Scientist: The target is a DUF4176 domain-containing protein from Bacillus, possibly just one domain of it: MKVIVESIETKGENLFVVGNLKAYQVYGYLIDADVYFELGPSFKGRFYFPGEQEMSFSKAEKKIRELFTEQKGD

The starting binder is an antibody Fv: VH: QVQLVQSGAEVKKPGASVKVSCKASGYSVTERSVHWVRQAPGQGLEWMGRINPSLGTAKYAPRLQDRVTMTRDTSTSTVYMELSSLRSEDTAVYYCARLDRPHNNYWGQGTTVTVSS VL: DVVMTQSPLSLPVTLGQPASISCKSSQSLESDMGITYLNWFQQRPGQSPRRLIYWASKRDSGVPDRFSGSGSGTDFTLKISRVEAEDVGVYYCMQRLEDPVTFGQGTRLEIK

The predicted pose of the binder on its target:
């Protein structure tokens, strides 16, 4: 199985104190990726990983692959 | 056929802003991120950032992040790059591109931006 | 940032002879899954860049088989087995392992 991440986007919100912008709070990451199974099936998906403070293409590919490691057969 | 068609050449004064458009045809612009890359005369390629047109979110090169804004209009299948506070060193050809990690590579024709007094 | 260093920066070649361009990265471009996120681009005079190679060694569709890429980790090579007149231009390596996306300085290939 191959996982190819195409984009990594933050999901979060602006934090305000007394109406003034103070920070951008990251709640997690939205990942667009192509997934290729050994026997031919493939799909494009959007994945959400909450609670991560940082994300890289390598980390995202690993995390998405891990989602499928317990899946059985056809 | 997949094409990325950019807006025409621009001449600007220092301190101005420029907004370059990139229209996608032959696919829906929301299918893949669009990258912006520039090339100063006689120089190499510099990545400026990318936009995810489906979400409207962007990631910018750290060196440019305080001056660059990327936006999109999904109804016209178009993305935009705006660079503010222009300097003479911003004189370059600006490209939009699909730099898909495993998939096709498509580049716009380039937009020459000249910054001179 | 991942620094990409090309050599040579200028490469005069006789028509029909091989050419070789080196690219070195400041860190490994290999993912945990063993995918190497190194690309090669060609830019002909007056044209937009065109990707030749992805994953260090895979040719893009429509790229002639005289172009080949090799290498792993931090050391990569683009080879042209027999240089043709249409190969004149500047060649760039690019990493897609991490943001920001970074390019080598470019190698200008000319016919001598």
């Amino acid at each position: 199985m191959k996982v190819i991440v195409e984009s990594i986007e933050t999901k979060g919100e602006n934090l305000f104190v007394v109406g003034n912008l103070k920070a951008y709070q990251v709640y997690g990451y939205l990942i667009d990726a192509d997934v290729y199974f050994e026997l031919g099936p493939s799909f494009k998906g959007r994945f959400y990983f909450p609670g991560e403070q940082e994300m890289s293409f390598s980390k995202a590919e690993k995390k998405i692959r891990e989602l499928f490691t317990e899946q059985k057969g056809d | 056929q997949v094409q990325l068609v950019q807006s025409g050449a621009e001449v600007k004064k220092p301190g101005a802003s420029v907004k370059v458009s990139c229209k996608a045809s032959g696919y829906s612009v929301t299918e893949r991120s669009v990258h912006w890359v520039r090339q100063a005369p006689g120089q190499g390629l510099e990545w400026m950032g990318r936009i995810n047109p489906s979400l409207g979110t962007a990631k910018y090169a750290p060196r440019l992040q305080d001056r660059v804004t990327m936006t999109r209009d999904t109804s016209t299948s178009t993305v935009y790059m705006e660079l503010s506070s222009l300097r003479s060193e911003d004189t370059a050809v600006y490209y939009c591109a699909r730099l898909d990690r495993p998939h096709n590579n498509y580049w716009g024709q380039g937009t020459t931006v000249t910054v001179s007094s | 940032d991942v620094v990409m260093t090309q050599s040579p920066l200028s490469l005069p070649v006789t028509l029909g002879q091989p050419a070789s361009i080196s690219c070195k990265s400041s860190q490994s471009l290999e993912s945990d899954m063993g995918i190497t996120y190194l690309n090669w681009f060609q830019q002909r005079p007056g044209q937009s860049p065109r990707r030749l190679i992805y994953w260090a060694s895979k040719r893009d569709s429509g790229v002639p088989d005289r172009f080949s890429g090799s290498g792993s980790g931090t050391d990569f090579t683009l080879k042209i087995s027999r240089v043709e007149a249409e190969d004149v231009g500047v060649y760039y390596c690019m990493q897609r392992l991490e943001d920001p996306v970074t390019f080598g300085q470019g190698t200008r290939l000319e016919i001598k």

What does the site look like?

Colleague: Its strands include target residues Lys2 to Glu9, along with Asp32, Asp34, Tyr36, Lys44 and Arg46. A helical part adds Phe57, Ser58, Glu61, Lys62 and Arg65. Numbering runs sequentially along each chain and follows no antibody scheme. Every structure and outcome here is a computed prediction, with nothing measured experimentally.

Scientist: Call the best design so far the reference. How does heavy-chain P102L + light-chain E98D compare with the start?

Colleague: The start cannot be placed reliably on the target, so neither old residue has contacts to describe. This candidate comes out far ahead in the prediction and becomes the reference. Heavy-chain Leu102, in CDR-H3, packs against target Ile4 and Tyr36, and its backbone hydrogen-bonds to target Glu6. Light-chain Asp98, in CDR-L3, only grazes target Ser56 and Phe57. Leucine offers greater hydrophobic reach and a backbone NH that proline lacks, which may suit these strands, but neither mutation can be credited alone.

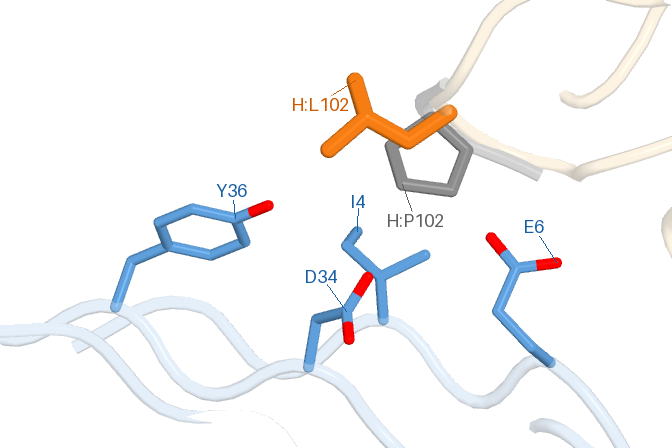
Heavy-chain P102L, with the old side chain gray, the new one orange, and target Ile4, Glu6, Asp34 and Tyr36 blue. Only one of the repeated predictions is pictured each time, with dashes for its possible hydrogen bonds; a bond that most other predictions lack is treated as absent in the text.

Scientist: What about heavy-chain T30E?

Colleague: Thr30, in CDR-H1, just brushes target Lys44. Computed binding stays about level, so the reference stands. The glutamate finds no lasting partner, suggesting that this position is peripheral.

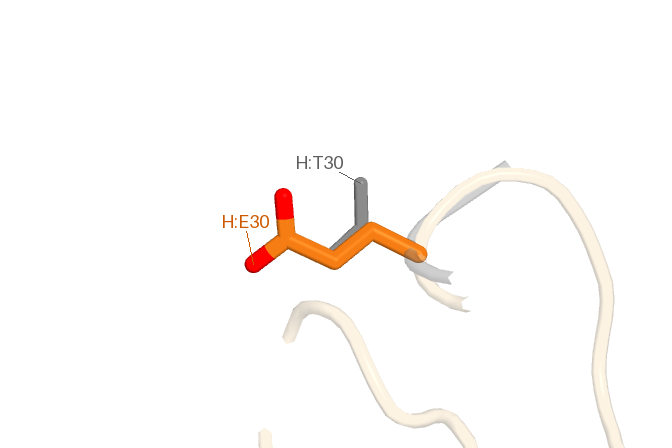
Heavy-chain T30E, with no target residue near enough to draw.

Scientist: And heavy-chain R101Y?

Colleague: Arg101, in CDR-H3, forms a salt bridge with target Glu61, rests against Phe57 and hydrogen-bonds to the backbone of Val5. Its own backbone bonds to target Glu6. The mutation is expected to hurt greatly, and no reliable pose remains. Tyrosine probably cannot replace a long, positive side chain that links strand to helix.

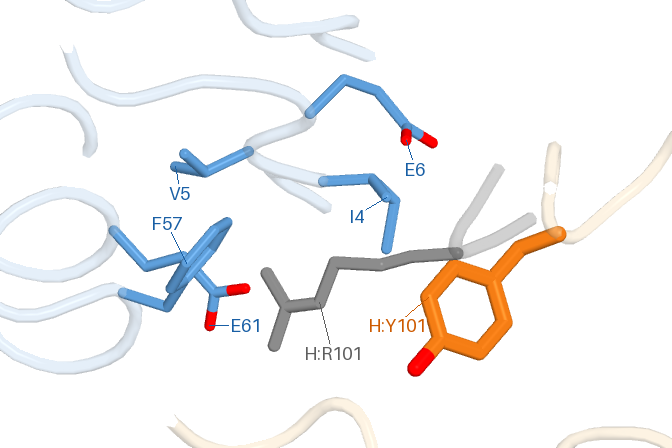
Heavy-chain R101Y overlaid on the reference pose, with target Ile4, Val5, Glu6, Phe57 and Glu61.

Scientist: What happens with heavy-chain N52R + R101W?

Colleague: Asn52, in CDR-H2, hydrogen-bonds to target Ser7 and Asp32 and lies against Glu9, while heavy-chain Arg101 spans strand and helix. The pair falls far behind in the prediction, with no dependable placement. Losing the arginine could explain that, though crowding at heavy-chain position 52 may contribute.

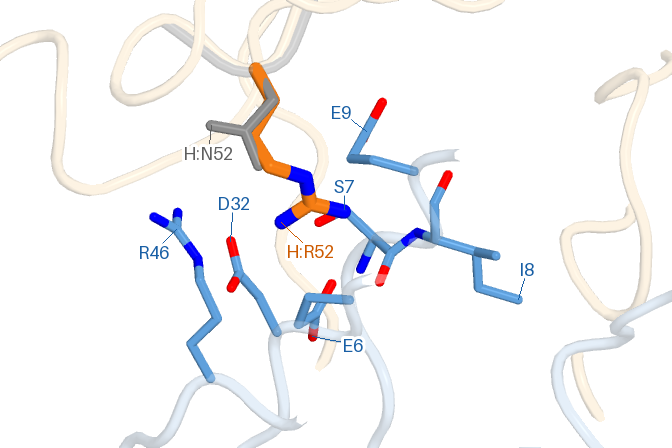
Heavy-chain N52R overlaid on the reference pose, near target Ser7, Glu9, Asp32 and Arg46.

Scientist: How does light-chain M33Q fare?

Colleague: Met33, in CDR-L1, leans on target Arg65. Computed binding goes up, and this becomes the reference. The glutamine keeps that contact, packs against target Val3, and hydrogen-bonds to the Val3 backbone and to Glu61. Engaging more of this patch without adding charge is the likely benefit.

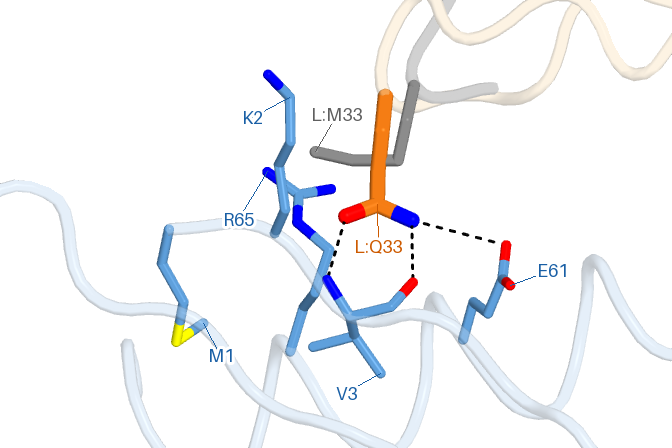
Light-chain M33Q among target Met1, Lys2, Val3, Glu61 and Arg65.

Scientist: What does light-chain R96Q do?

Colleague: Arg96, in CDR-L3, has only glancing contact with target Glu6 and Phe57. The prediction is essentially unchanged, and so the arginine stays. The glutamine holds no steady contact. Heavy-chain Arg50 now meets target Ser7, while heavy-chain Arg101 and Leu102 lose their backbone bonds to target Glu6. The replaced side chain seems to contribute little directly.

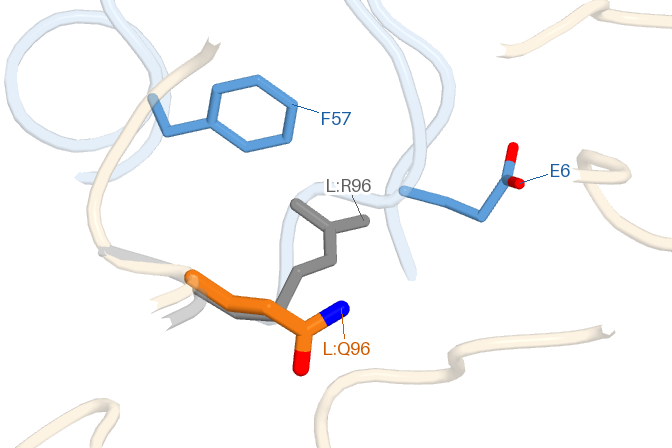
Light-chain R96Q beside target Glu6 and Phe57.

Scientist: Consider heavy-chain A58H + light-chain Q33I.

Colleague: Heavy-chain Ala58, in CDR-H2, skims target Glu9, and light-chain Gln33 engages target Val3, Glu61 and Arg65. Computed binding drops sharply. The histidine still only skims Glu9, and the isoleucine sits loosely, without the hydrogen bonds. Light-chain Trp55 leaves target Ile4 and light-chain Asp98 loses a bond to the target Phe57 backbone, although heavy-chain Arg32 gains contact with target Lys44. Isoleucine, branched close to its backbone, may fit poorly, but the histidine could share the blame.

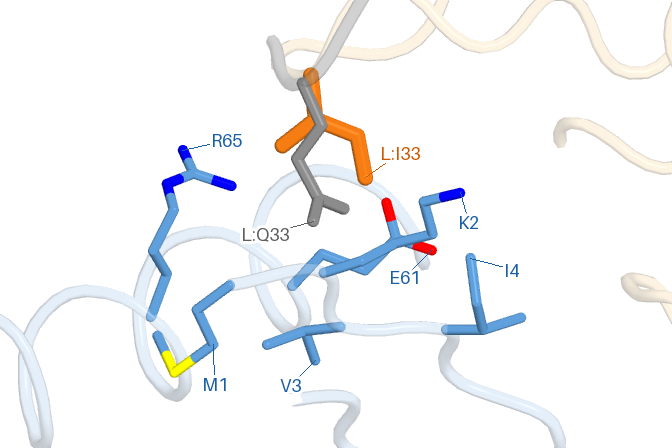
Light-chain Q33I near target Lys2, Val3, Ile4, Glu61 and Arg65.

Scientist: And heavy-chain S54V?

Colleague: Ser54, in CDR-H2, hydrogen-bonds to target Arg46. This candidate comes out behind in the prediction. Valine makes no stable contact, and two other hydrogen bonds disappear: heavy-chain Glu31 backbone to target Lys44, and heavy-chain Asn52 to target Ser7. The serine hydroxyl probably helps seat these loops.

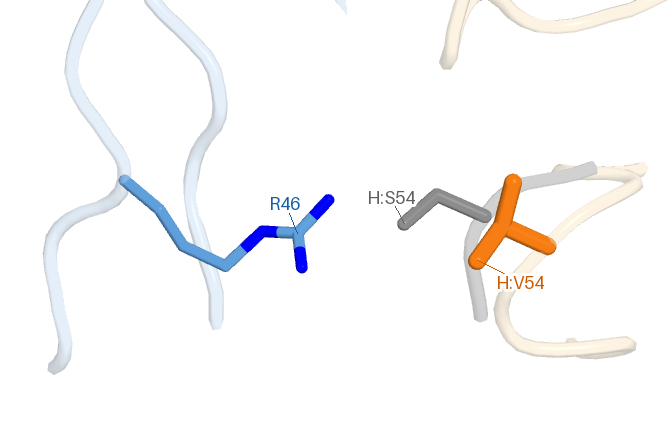
Heavy-chain S54V beside target Arg46.

Scientist: What about light-chain Q33D?

Colleague: Gln33 bonds to target Glu61 and the Val3 backbone, and lies against Val3 and Arg65. The change is expected to hurt. Aspartate keeps the backbone bond and forms a salt bridge with target Arg65, but puts negative charge beside Glu61. Light-chain Ile35 also loses target Lys2. Repulsion plausibly outweighs the new bridge, so both charged neighbors need considering.

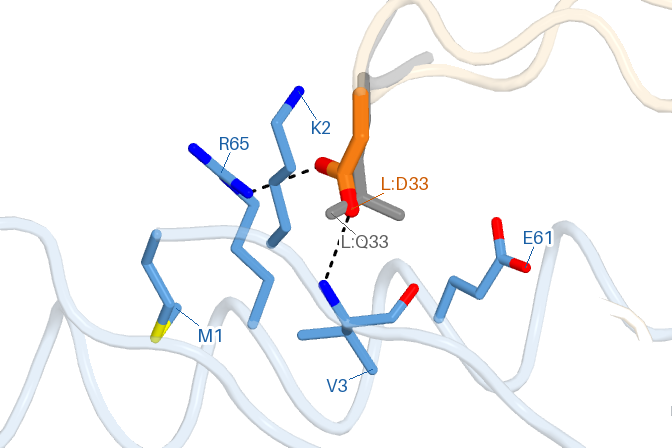
Light-chain Q33D with target Met1, Lys2, Val3, Glu61 and Arg65.

Scientist: How does heavy-chain S54G + light-chain I35L compare?

Colleague: Heavy-chain Ser54 bonds to target Arg46, and light-chain Ile35, in CDR-L1, rests on target Lys2. Computed binding goes down. Leucine preserves the Lys2 contact, but glycine has no lasting partner, and light-chain Trp55 loses target Ile4. The missing hydroxyl is again a reasonable suspect, though this pair does not isolate it.

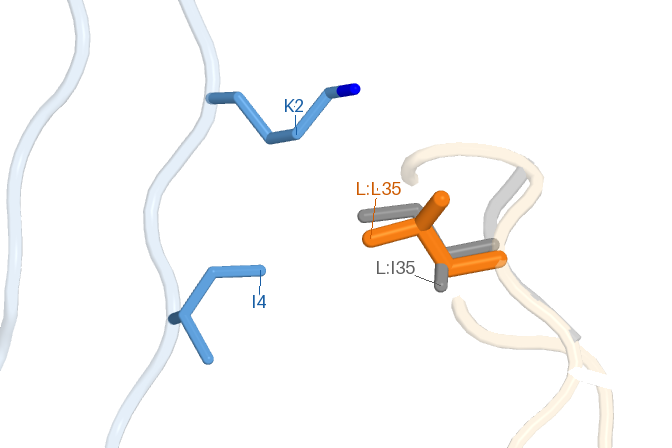
Light-chain I35L beside target Lys2 and Ile4.

Scientist: What does light-chain Q33Y give?

Colleague: It replaces the glutamine that reaches target Val3, Glu61 and Arg65. The prediction is roughly a tie, and the reference stays. Tyrosine lies along target Glu61, Lys62 and Arg65. Heavy-chain Arg101 gains packing with target Glu6 but loses its salt bridge. Light-chain Trp55 gains target Lys2, while light-chain Asp98 loses its bond to target Phe57. Added packing may offset the lost polar contacts.

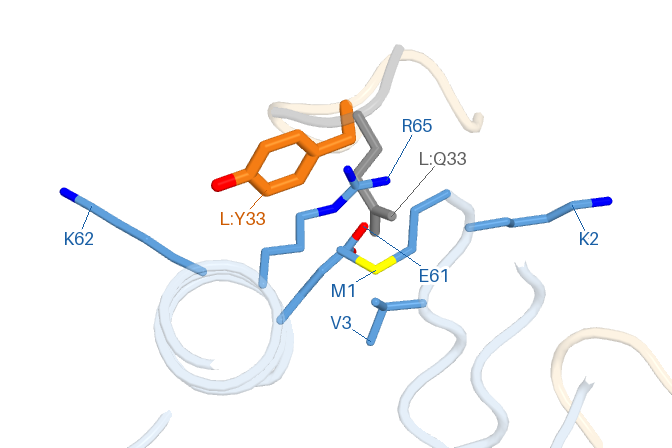
Light-chain Q33Y near target Val3, Glu61, Lys62 and Arg65.

Scientist: And heavy-chain D100Y?

Colleague: Asp100, in CDR-H3, sits near target Glu6, another negative charge. The candidate ends up behind in the prediction. Tyrosine and heavy-chain Arg32 and Arg101 all pack against target Glu6, and that Arg32 also meets target Asp32. However, heavy-chain Glu31, Asn52 and Leu102 lose hydrogen bonds to target Lys44, Ser7 and Glu6, respectively. The bulky ring may shift the loops, costing more than relieving the repulsion gains.

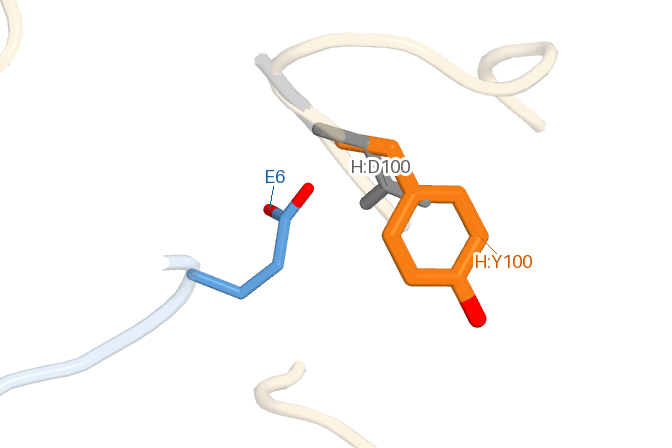
Heavy-chain D100Y beside target Glu6.

Scientist: What happens with heavy-chain R32Y + R101H?

Colleague: Arg32, in CDR-H1, forms a salt bridge with target Asp34, close to the positive Lys44. Heavy-chain Arg101 contacts target Val5, Glu6, Phe57 and Glu61. Computed binding falls steeply, leaving no trustworthy pose. Both replacements probably give up charge pairing, and their separate costs are unknown.

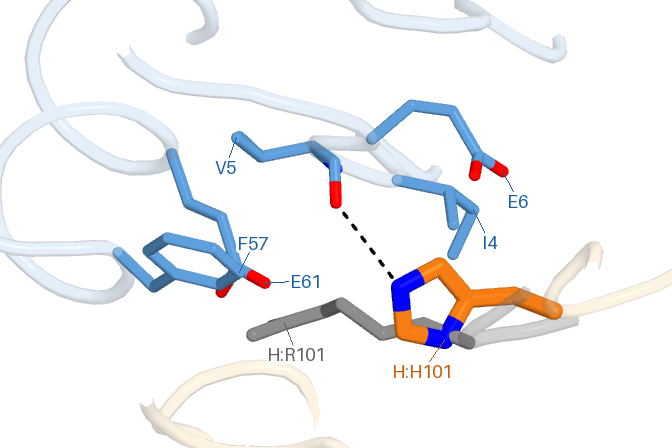
Heavy-chain R101H overlaid on the reference pose, with target Val5, Glu6, Phe57 and Glu61.

Scientist: How about light-chain Q33L?

Colleague: Gln33 has its two hydrogen bonds, to target Val3 and Glu61, and touches Arg65. Predicted binding hardly moves, so glutamine remains. Leucine packs against target Glu61 and Arg65. Light-chain Trp55 takes over target Lys2 from light-chain Ile35, the light-chain Asp32 backbone bonds to target Ser58, and heavy-chain Arg101 packs against target Glu6. Again, other contacts seem able to replace the glutamine's bonds.

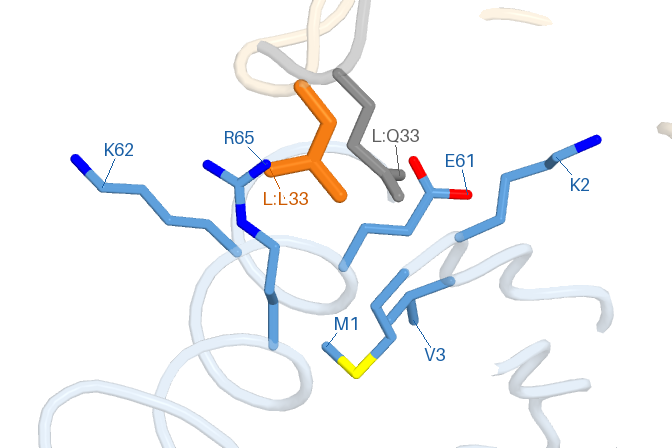
Light-chain Q33L near target Lys2, Val3, Glu61 and Arg65.

Scientist: And heavy-chain R101M + L102V?

Colleague: In CDR-H3, Arg101 links target Val5 and Glu6 with Phe57 and Glu61, while its neighbor Leu102 covers target Ile4 and Tyr36 and bonds to Glu6. Together the mutations are expected to hurt badly. No convincing pose emerges, perhaps because methionine lacks the charge and valine the reach, though the effects cannot be separated.

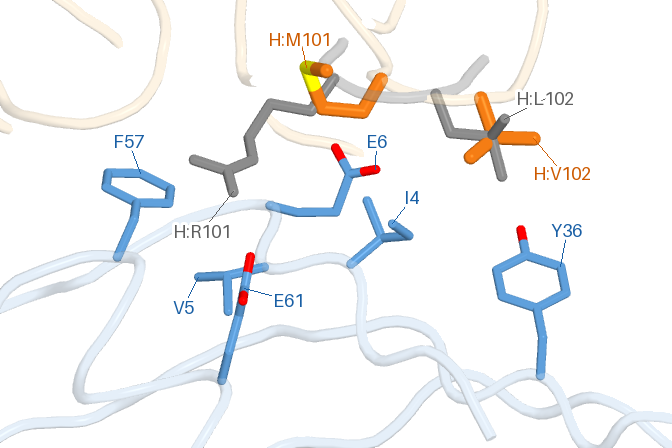
Heavy-chain R101M + L102V overlaid on the reference pose, with target Ile4, Val5, Glu6, Tyr36, Phe57 and Glu61.

Scientist: What does light-chain D99E do?

Colleague: Asp99, in CDR-L3, rests against target Phe57. This candidate comes out ahead in the prediction and becomes the reference. Glutamate touches the same ring. Heavy-chain Asn52 gains a hydrogen bond to target Glu9, while heavy-chain Leu102 loses its backbone bond to target Glu6. The longer side chain may ease the fit, but the contacts do not clearly explain the gain.

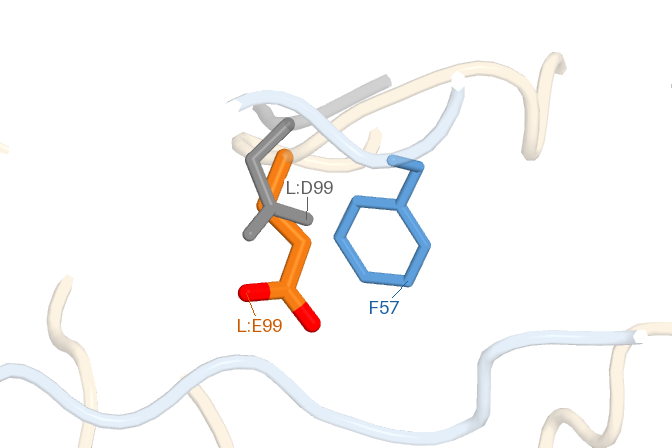
Light-chain D99E beside target Phe57.

Scientist: How does heavy-chain R101L fare?

Colleague: Here Arg101 bonds to the target Val5 backbone, lies on Phe57 and pairs with Glu61. Computed binding goes down. The leucine packs against target Ile4, which heavy-chain Leu102 gives up. Heavy-chain Asn52 and His103 lose bonds to target Glu9 and Tyr36, while heavy-chain Ser33 and light-chain Gln33 gain bonds to target Glu6 and Arg65, respectively. Hydrophobic contact apparently cannot replace the arginine's link between strand and helix.

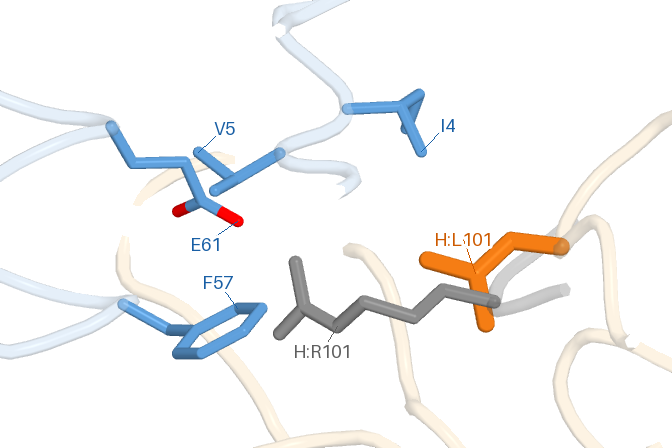
Heavy-chain R101L with target Ile4, Val5, Phe57 and Glu61.

Scientist: Which design is best overall?

Colleague: The one carrying heavy-chain P102L and light-chain M33Q + E98D + D99E. It is far ahead of the start in the prediction, with moderate confidence in its interface. Its sequence is: VH: QVQLVQSGAEVKKPGASVKVSCKASGYSVTERSVHWVRQAPGQGLEWMGRINPSLGTAKYAPRLQDRVTMTRDTSTSTVYMELSSLRSEDTAVYYCARLDRLHNNYWGQGTTVTVSS VL: DVVMTQSPLSLPVTLGQPASISCKSSQSLESDQGITYLNWFQQRPGQSPRRLIYWASKRDSGVPDRFSGSGSGTDFTLKISRVEAEDVGVYYCMQRLDEPVTFGQGTRLEIK

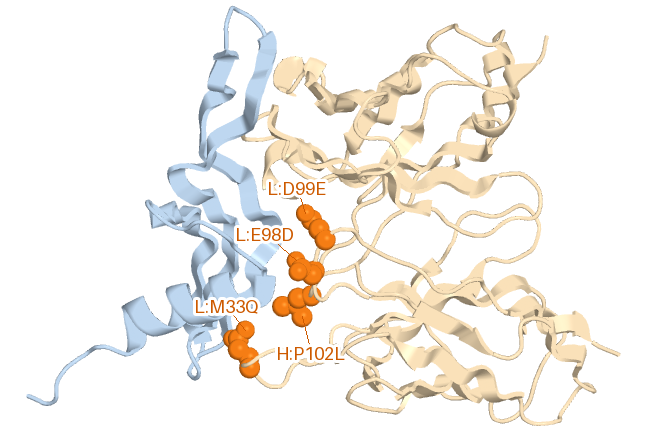
The whole final complex, with the target pale blue, the binder pale orange and the side chains that differ from the start as orange spheres.

Scientist: So what does this target want from a binder?

Colleague: The predictions favor a heavy-chain CDR-H3 with arginine at 101, reaching target Val5, Phe57 and Glu61, and a hydrophobic leucine at 102 over target Ile4 and Tyr36. They favor small polar residues in CDR-H2: Ser54 for target Arg46, and probably Asn52 for target Ser7, Glu9 and Asp32. Light-chain Asp98 and Glu99 lie against target Phe57, with the longer acid preferred at 99. Light-chain position 33 suits an uncharged side chain that reaches both target Glu61 and Arg65, whether glutamine, tyrosine or leucine.

They argue against replacing heavy-chain Arg101, removing the hydroxyl of heavy-chain Ser54, or putting tyrosine at heavy-chain 100. At light-chain 33, they disfavor aspartate and, less certainly, isoleucine.